The starting design is a nanobody that sits over the active-site region of thioredoxin from Conidiobolus coronatus, holding it mainly with CDR2 and CDR3. All structures and outcomes here are model predictions, and real binding may differ.

Target: MIHEVTSEKEFNQTLQENETVIYDFSAEWCGPCRYIEPVVMELSEAYTDVKVYKLDVDKVSSVAESQRIRAMPTLKLYKNGQPVHEVIGPDQKAIENLFHN

Starting design: QVQLVESGGGLVQTGDSLRLSCAASGRTLSNYAFGWFRQAPGKERELVAAIYERYDFTYYADFAKGRFTISRDNAKNMLYLRMSSLKPEDTAVYYCAAIYVNRVSKGSDNFDYWGQGTQVTVSS

Structure prediction before any mutation:
């Protein structure tokens, strides 16, 4: 199960504590977000050196704004606290490739 | 280009059921998700329900769960909202809307096409 981050403080802490992080930015009303959930979970279990978190853009709007999330789903890869790649939309192959970086 | 025309609104009593219809026309309708929004006097437009057929997914707002059902008839290019156990607080203008399915954004700002709305009034 992917841990949902519910505050800006927690978001910042996860990026400080982990070398490689992928955030899944989503919302409850987002159909394509639900479509990719099984793939993201499988990848998170296969790539154990990548910490995967989920954030609801309605619940933590300050982070959604600071990370410039304009559409869902957005998956962002962070290395050492810095955003390095992102995938916008439910493109399963692109999401798989994100885990290979 | 998608055109949306709502119908089926009217005056009903508390506890009644009502079915709203939305006729959709345009090219490549299969590339769109569809939803119903409502706007009560003095309030912002809010999402009621959405259907993403490509992803076999429906969403309902908390106030709609258990009372409202969204559905689509692709042969007729119709979208429906069946509302049951209606309450006075359901009084609003109801809008049909469409958005391209590749990615979604929050709220009404990102729905690409809108109907003109149909009034639903629920008396006590």
């Amino acid at each position: 199960m992917i841990h949902e981050v519910t505050s800006e403080k927690e978001f910042n802490q996860t990026l400080q504590e982990n070398e490689t992080v992928i955030y899944d930015f989503s919302a409850e009303w987002c159909g394509p977000c639900r479509y990719i959930e099984p793939v993201v979970m499988e990848l998170s279990e296969a790539y154990t050196d990548v910490k995967v978190y989920k954030l609801d853009v309605d619940k933590v709007s300050s982070v959604a704004e600071s990370q410039r999330i304009r559409a869902m789903p957005t998956l962002k890869l962070y290395k050492n606290g810095q955003p390095v790649h992102e995938v916008i939309g439910p493109d399963q192959k692109a999401i798989e490739n994100l885990f290979h970086n | 280009q998608v055109q949306l025309v709502e119908s089926g609104g009217g005056l009903v009593q508390t506890g009644d059921s009502l079915r709203l219809s939305c006729a959709a026309s345009g090219r490549t309708l299969s590339n769109y998700a569809f939803g119903w929004f409502r706007q009560a006097p003095g309030k912002e437009r809010e999402l009621v329900a959405a259907i993403y057929e490509r992803y076999d997914f429906t969403y309902y707002a908390d106030f709609a769960k258990g009372r409202f059902t969204i559905s689509r008839d692709n042969a007729k290019n119709m979208l429906y909202l069946r509302m049951s156990s209606l309450k006075p607080e359901d009084t609003a203008v109801y809008y049909c809307a469409a958005i391209y399915v590749n990615r979604v954004s929050k709220g009404s700002d990102n729905f690409d096409y809108w109907g003109q709305g149909t009034q639903v009034t629920v008396s006590s």

Numbering runs sequentially along each chain, not by an antibody scheme. In CDR2, Y52, Y55, F57 and Y59 cover the target from E28 to Y35, and framework L47 also touches target W29. In CDR3, V104 rests on target W29, C30 and P32 and makes a backbone-to-backbone hydrogen bond with M72. R103 lies against target A71 and I88, S105 hydrogen-bonds to the backbone of target R70, and K106 forms a salt bridge with target D58. Each candidate is built on, and compared with, the best design so far, called the incumbent.

G107F, in CDR3, ranks higher and becomes the incumbent. The glycine only grazes target W29, whereas the phenylalanine lies against target R70, whose long, flat-ended side chain suits a ring. Binder D109 gains a salt bridge to R70, N110 bonds to its backbone, and S105 meets target A71. This fuller grip apparently outweighs the loosening of binder L47 and Y52.

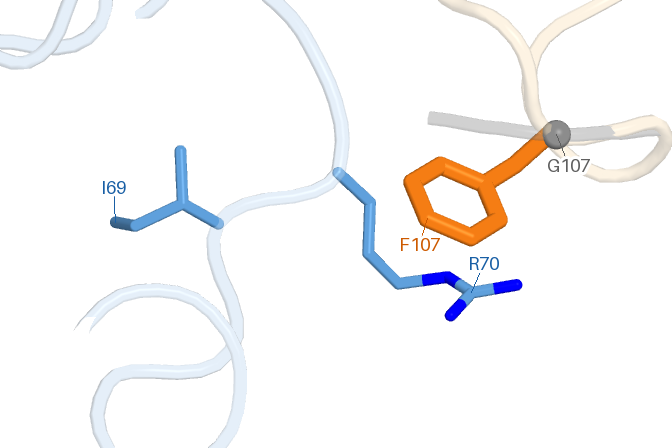
G107F beside target I69 and R70, the old binder laid onto the new pose, with the old side chain gray, the new one orange and the target's residues blue. Only one of the repeated predictions is pictured each time, with dashes for its possible hydrogen bonds; the discussion ignores those that don't recur across predictions.

R103G+V104E+F107L+N110P ranks far lower, and the model cannot place it reliably. The replaced CDR3 residues contact target A71, R70 and the largely nonpolar patch around W29. A charge on that patch could be costly, but no single change can be blamed.

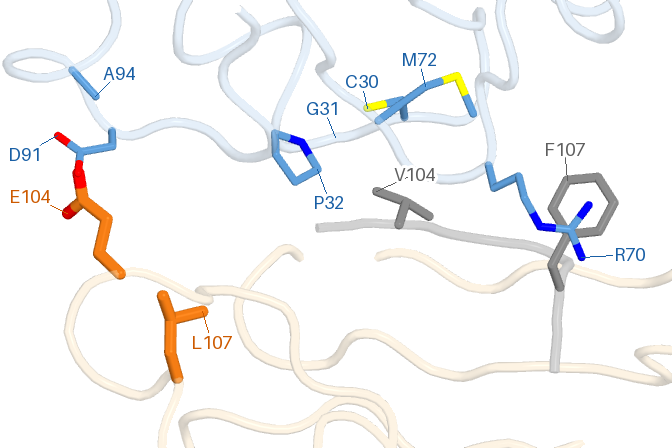
V104E and F107L near target C30, G31, P32, R70 and M72, with the candidate laid onto the incumbent's pose.

With F107E, predicted affinity decreases and the pose becomes uncertain. An acid might seem a natural partner for target R70, but it does not appear to replace the ring's packing.

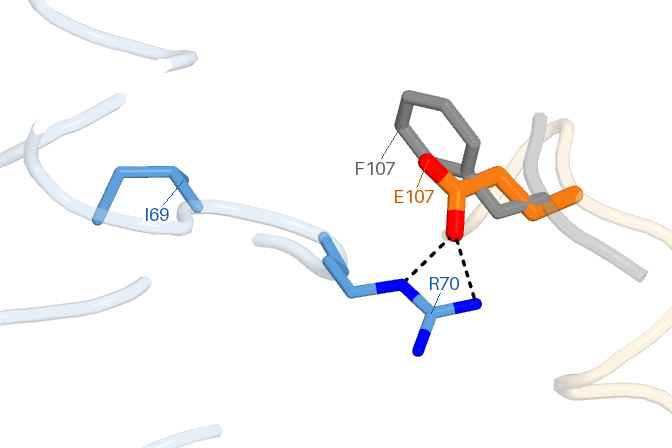
F107E beside target I69 and R70.

D109E leaves the ranking about level, so the incumbent stays. Both acids form the salt bridge with target R70, which seems to tolerate either length.

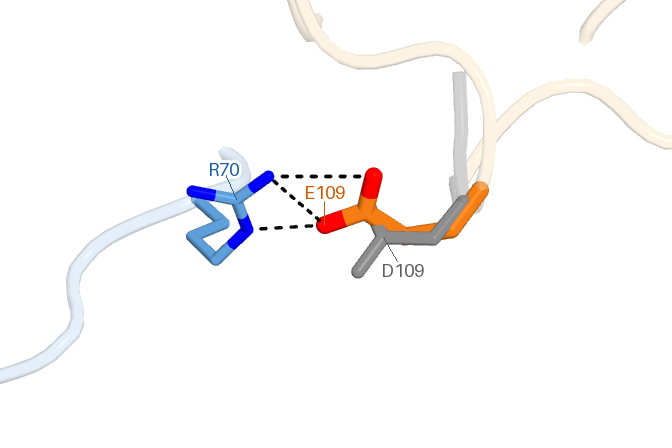
D109E beside target R70.

F107Y also ranks about the same and is not adopted. Tyrosine packs against target R70 as phenylalanine does, and its hydroxyl brings no evident benefit, while binder R103 slips off target A71.

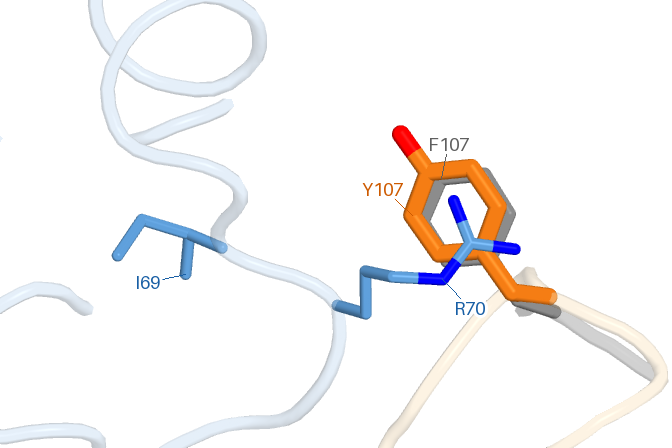
F107Y beside target I69 and R70.

F107L ranks lower. Leucine still reaches target R70, but the salt bridge from binder K106 to target D58 is lost. Taken together, the changes at 107 suggest that a flat aromatic face matters more than nonpolar character alone.

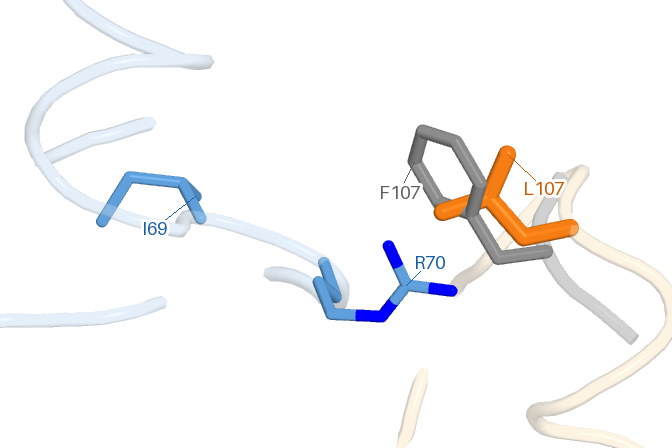
F107L beside target I69 and R70.

For D109F, predicted affinity decreases sharply, and no dependable pose emerges. The change removes the acid paired with target R70. Since glutamate is tolerated here, the negative charge is probably what the position needs.

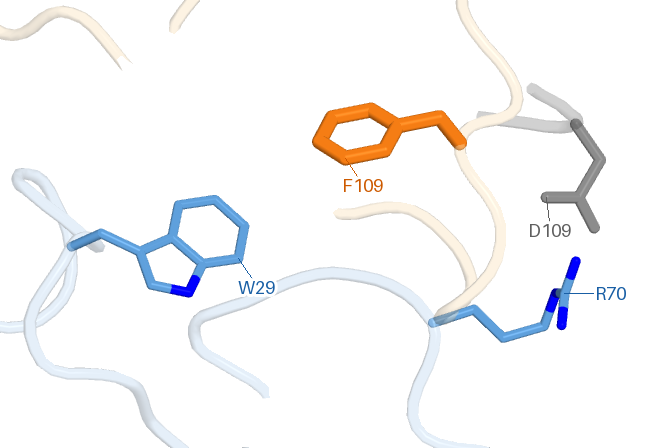
D109F near target W29 and R70, with the candidate laid onto the incumbent's pose.

F57E, in CDR2, ranks far higher and is carried forward. In the incumbent, the phenylalanine packs only against target W29. Glutamate keeps that contact and adds a salt bridge to target R34, while binder Y52 also settles against W29. Giving this helix arginine a charged partner is the likely source of the gain.

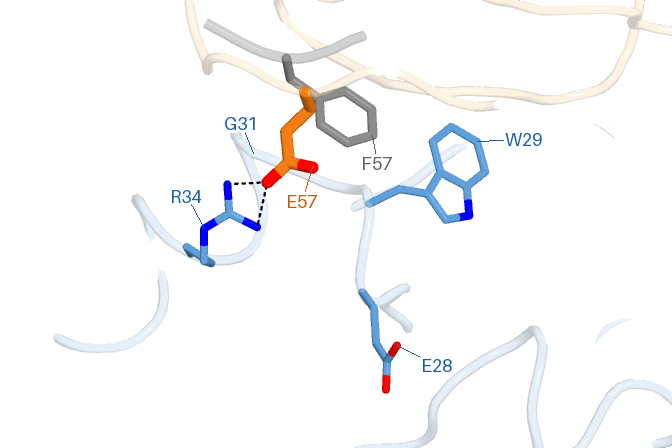
F57E among target E28, W29, G31 and R34.

Predicted affinity increases with Y55W, which joins the incumbent. The tyrosine covers target G31 and P32, and tryptophan extends that coverage to Y35, though binder N102 loses touch with target P90. Glycine and proline leave a shallow surface at the start of the helix, plausibly a good match for a broad ring.

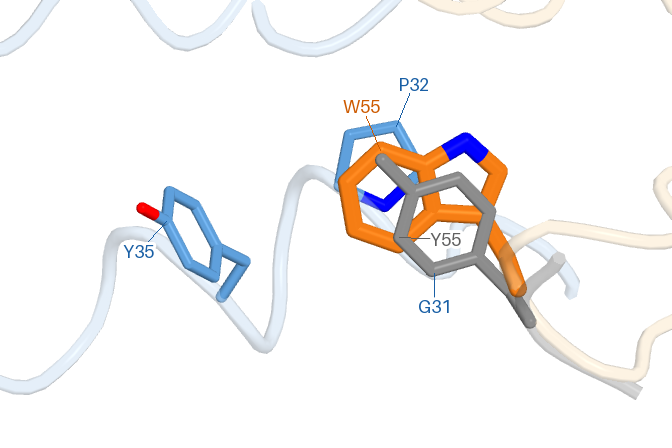
Y55W against target G31, P32 and Y35.

N110P, in CDR3, ranks much lower, with no trustworthy placement. The asparagine position hydrogen-bonds to the backbone of target R70. Proline cannot donate a hydrogen bond and also restricts the loop, and either could account for the result.

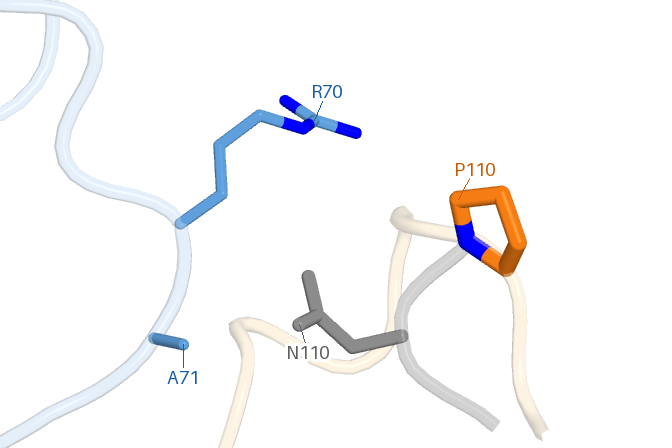
N110P near target R70 and A71, with the candidate laid onto the incumbent's pose.

Y59W brings a large decrease in predicted affinity. The new CDR2 ring still lies on target W29, but binder Y52 and E57 lose their contact with it, and V104 no longer packs on target M72. In these surroundings, the larger ring seems to displace its neighbors.

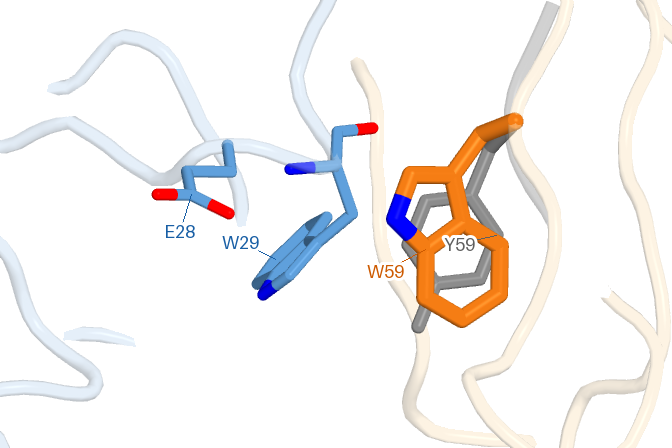
Y59W beside target E28 and W29, with the old binder laid onto the new pose.

V104I ranks far lower. Isoleucine keeps the backbone hydrogen bond with target M72 and the packing on W29, C30 and P32, but loses valine's packing on M72. So large a penalty for one added carbon suggests a tight space.

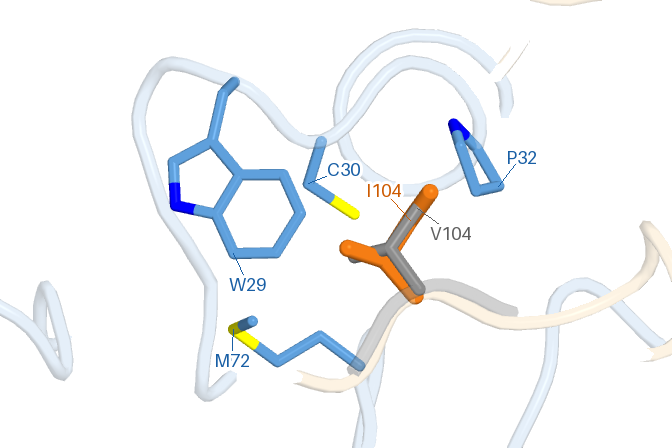
V104I among target W29, C30, P32 and M72.

With K106F, predicted affinity decreases steeply. Lysine lays its chain along target W29 and pairs its charge with D58. Phenylalanine touches both, but leaves the acid beside a ring that cannot form a salt bridge.

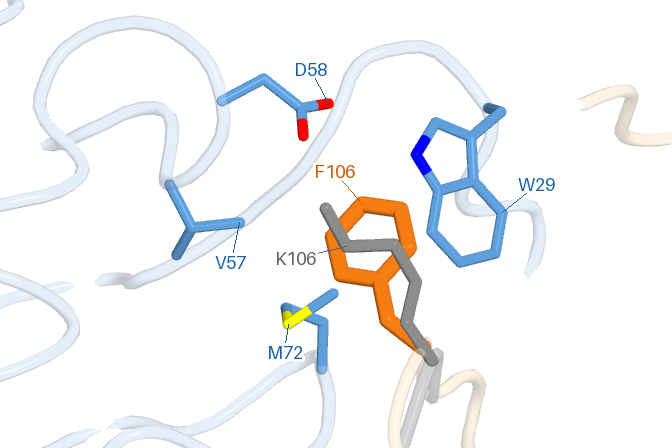
K106F among target W29, V57, D58 and M72.

Y52M ranks far lower, and its position on the target is unresolved. The CDR2 tyrosine packs against target W29, and a flexible methionine is probably a poor substitute for that ring-to-ring contact.

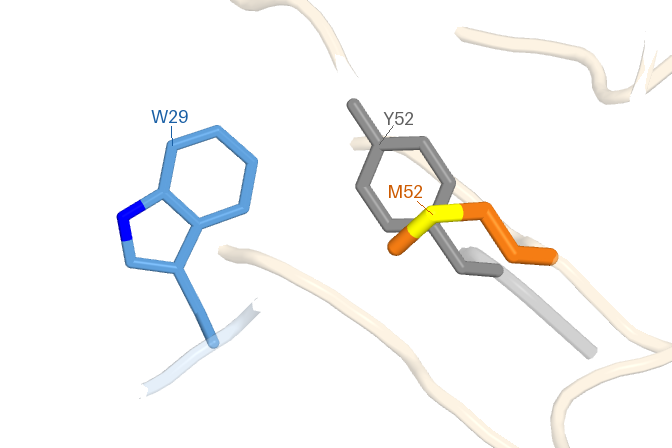
Y52M beside target W29.

K106W likewise ranks far lower. Tryptophan packs on target W29, V57 and M72 but gives up the salt bridge with D58. Both aromatics do poorly despite their packing, which may reflect their bulk, the missing charge or both.

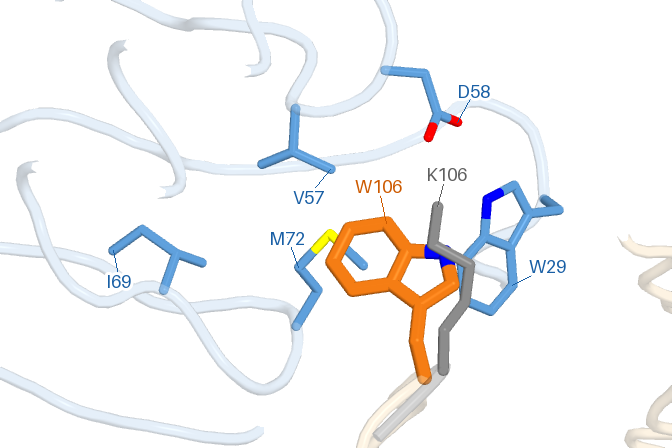
K106W among target W29, V57, D58, I69 and M72.

N102R causes predicted affinity to decrease greatly and leaves the pose in doubt. This CDR3 asparagine only brushes target P32, P73, G89 and P90, so its contacts do little to explain the result. There may be no room for a long, charged side chain.

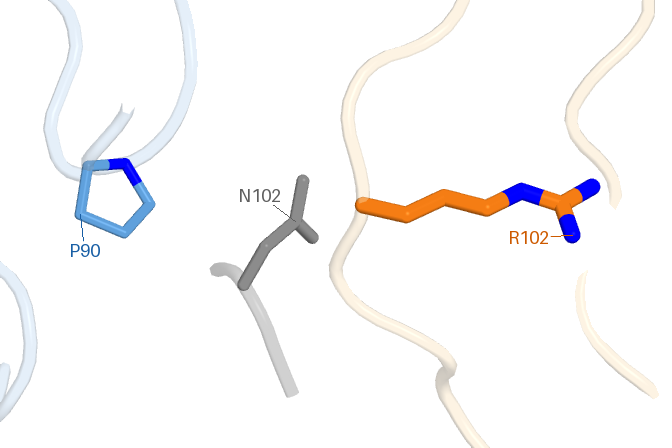
N102R near target P90, with the candidate laid onto the incumbent's pose.

Y52W+Y59W+Y100D+D109E ranks higher and becomes the incumbent. Both tryptophans pack on target W29, as the tyrosines do, and position 100 has no lasting target contact before or after. E109 keeps the salt bridge to target R70 and now packs against it too. Binder N102 regains target P90, while K106 loses its bridge to target D58, so that bridge is not indispensable. Y59W alone ranks far lower and D109E alone is neutral on an earlier incumbent, so the effects appear to depend on context, and no one change can take the credit.

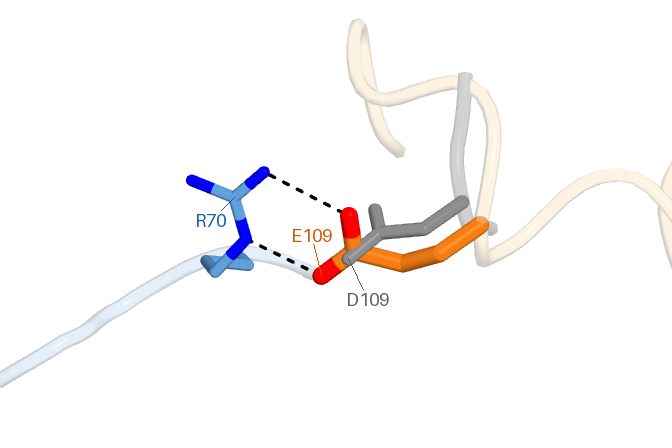
D109E, one of this candidate's changes, beside target R70.

W55Y+S105Y+K106L+F107D ranks far lower and yields no credible pose. It shrinks the ring over target G31, P32 and Y35, enlarges the serine bonded to the R70 backbone, replaces the lysine on W29 and removes the ring on R70. The changes at 55 and 107 run against earlier trends, but their shares cannot be separated.

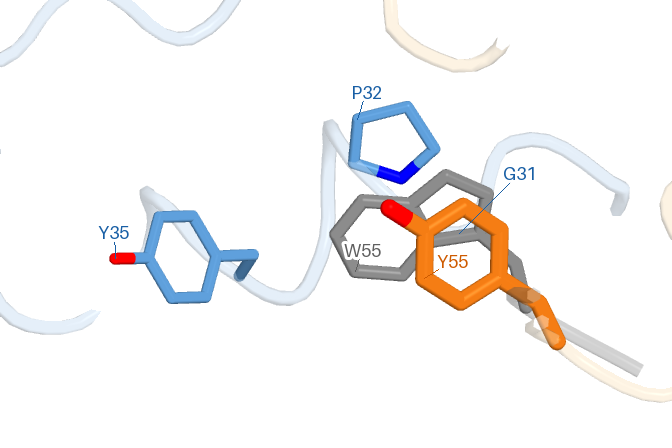
W55Y near target G31, P32 and Y35, with the candidate laid onto the incumbent's pose.

Under W55V, predicted affinity decreases sharply and the model finds no reliable fit. Valine is presumably too short to span target G31, P32 and Y35, consistent with tryptophan outranking tyrosine here.

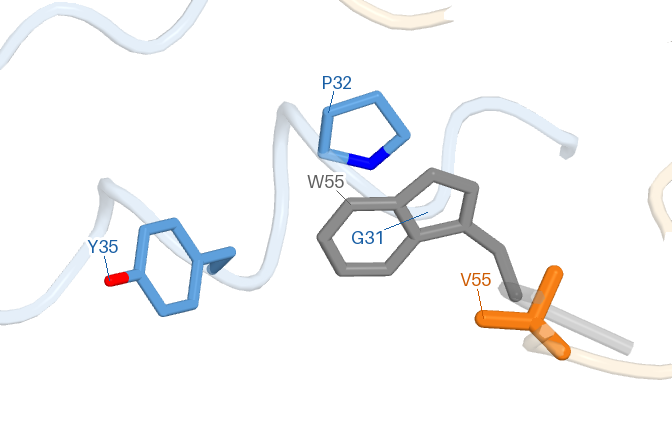
W55V near target G31, P32 and Y35, with the candidate laid onto the incumbent's pose.

The best design overall is the start with Y52W+Y55W+F57E+Y59W+Y100D+G107F+D109E. It ranks far higher than the starting design, and its interface is predicted with confidence.

Final design: QVQLVESGGGLVQTGDSLRLSCAASGRTLSNYAFGWFRQAPGKERELVAAIWERWDETWYADFAKGRFTISRDNAKNMLYLRMSSLKPEDTAVYYCAAIDVNRVSKFSENFDYWGQGTQVTVSS

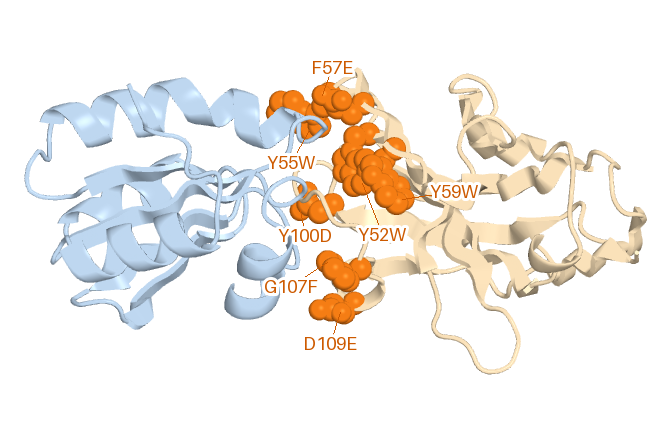
The whole final complex, with the target pale blue, the binder pale orange and the side chains that differ from the start as orange spheres.

The predictions favor a binder that surrounds target W29 while also holding target R70. In CDR2, that means aromatics at 52 and 59 against W29, a broad ring at 55 over target G31, P32 and Y35, and glutamate at 57 for target R34. Tryptophan at 59 is favored only within the combination that includes W52. In CDR3, they favor valine at 104 against target W29, C30, P32 and M72, and lysine at 106 along W29. Target R70 is best served by phenylalanine or tyrosine at 107, an acid at 109, and hydrogen bonds to its backbone from S105 and N110.

The predictions count against extra bulk at 104, aromatics at 106 or 109, arginine at 102 and proline at 110. They also disfavor trading the rings at 52, 55 or 107 for non-aromatic side chains.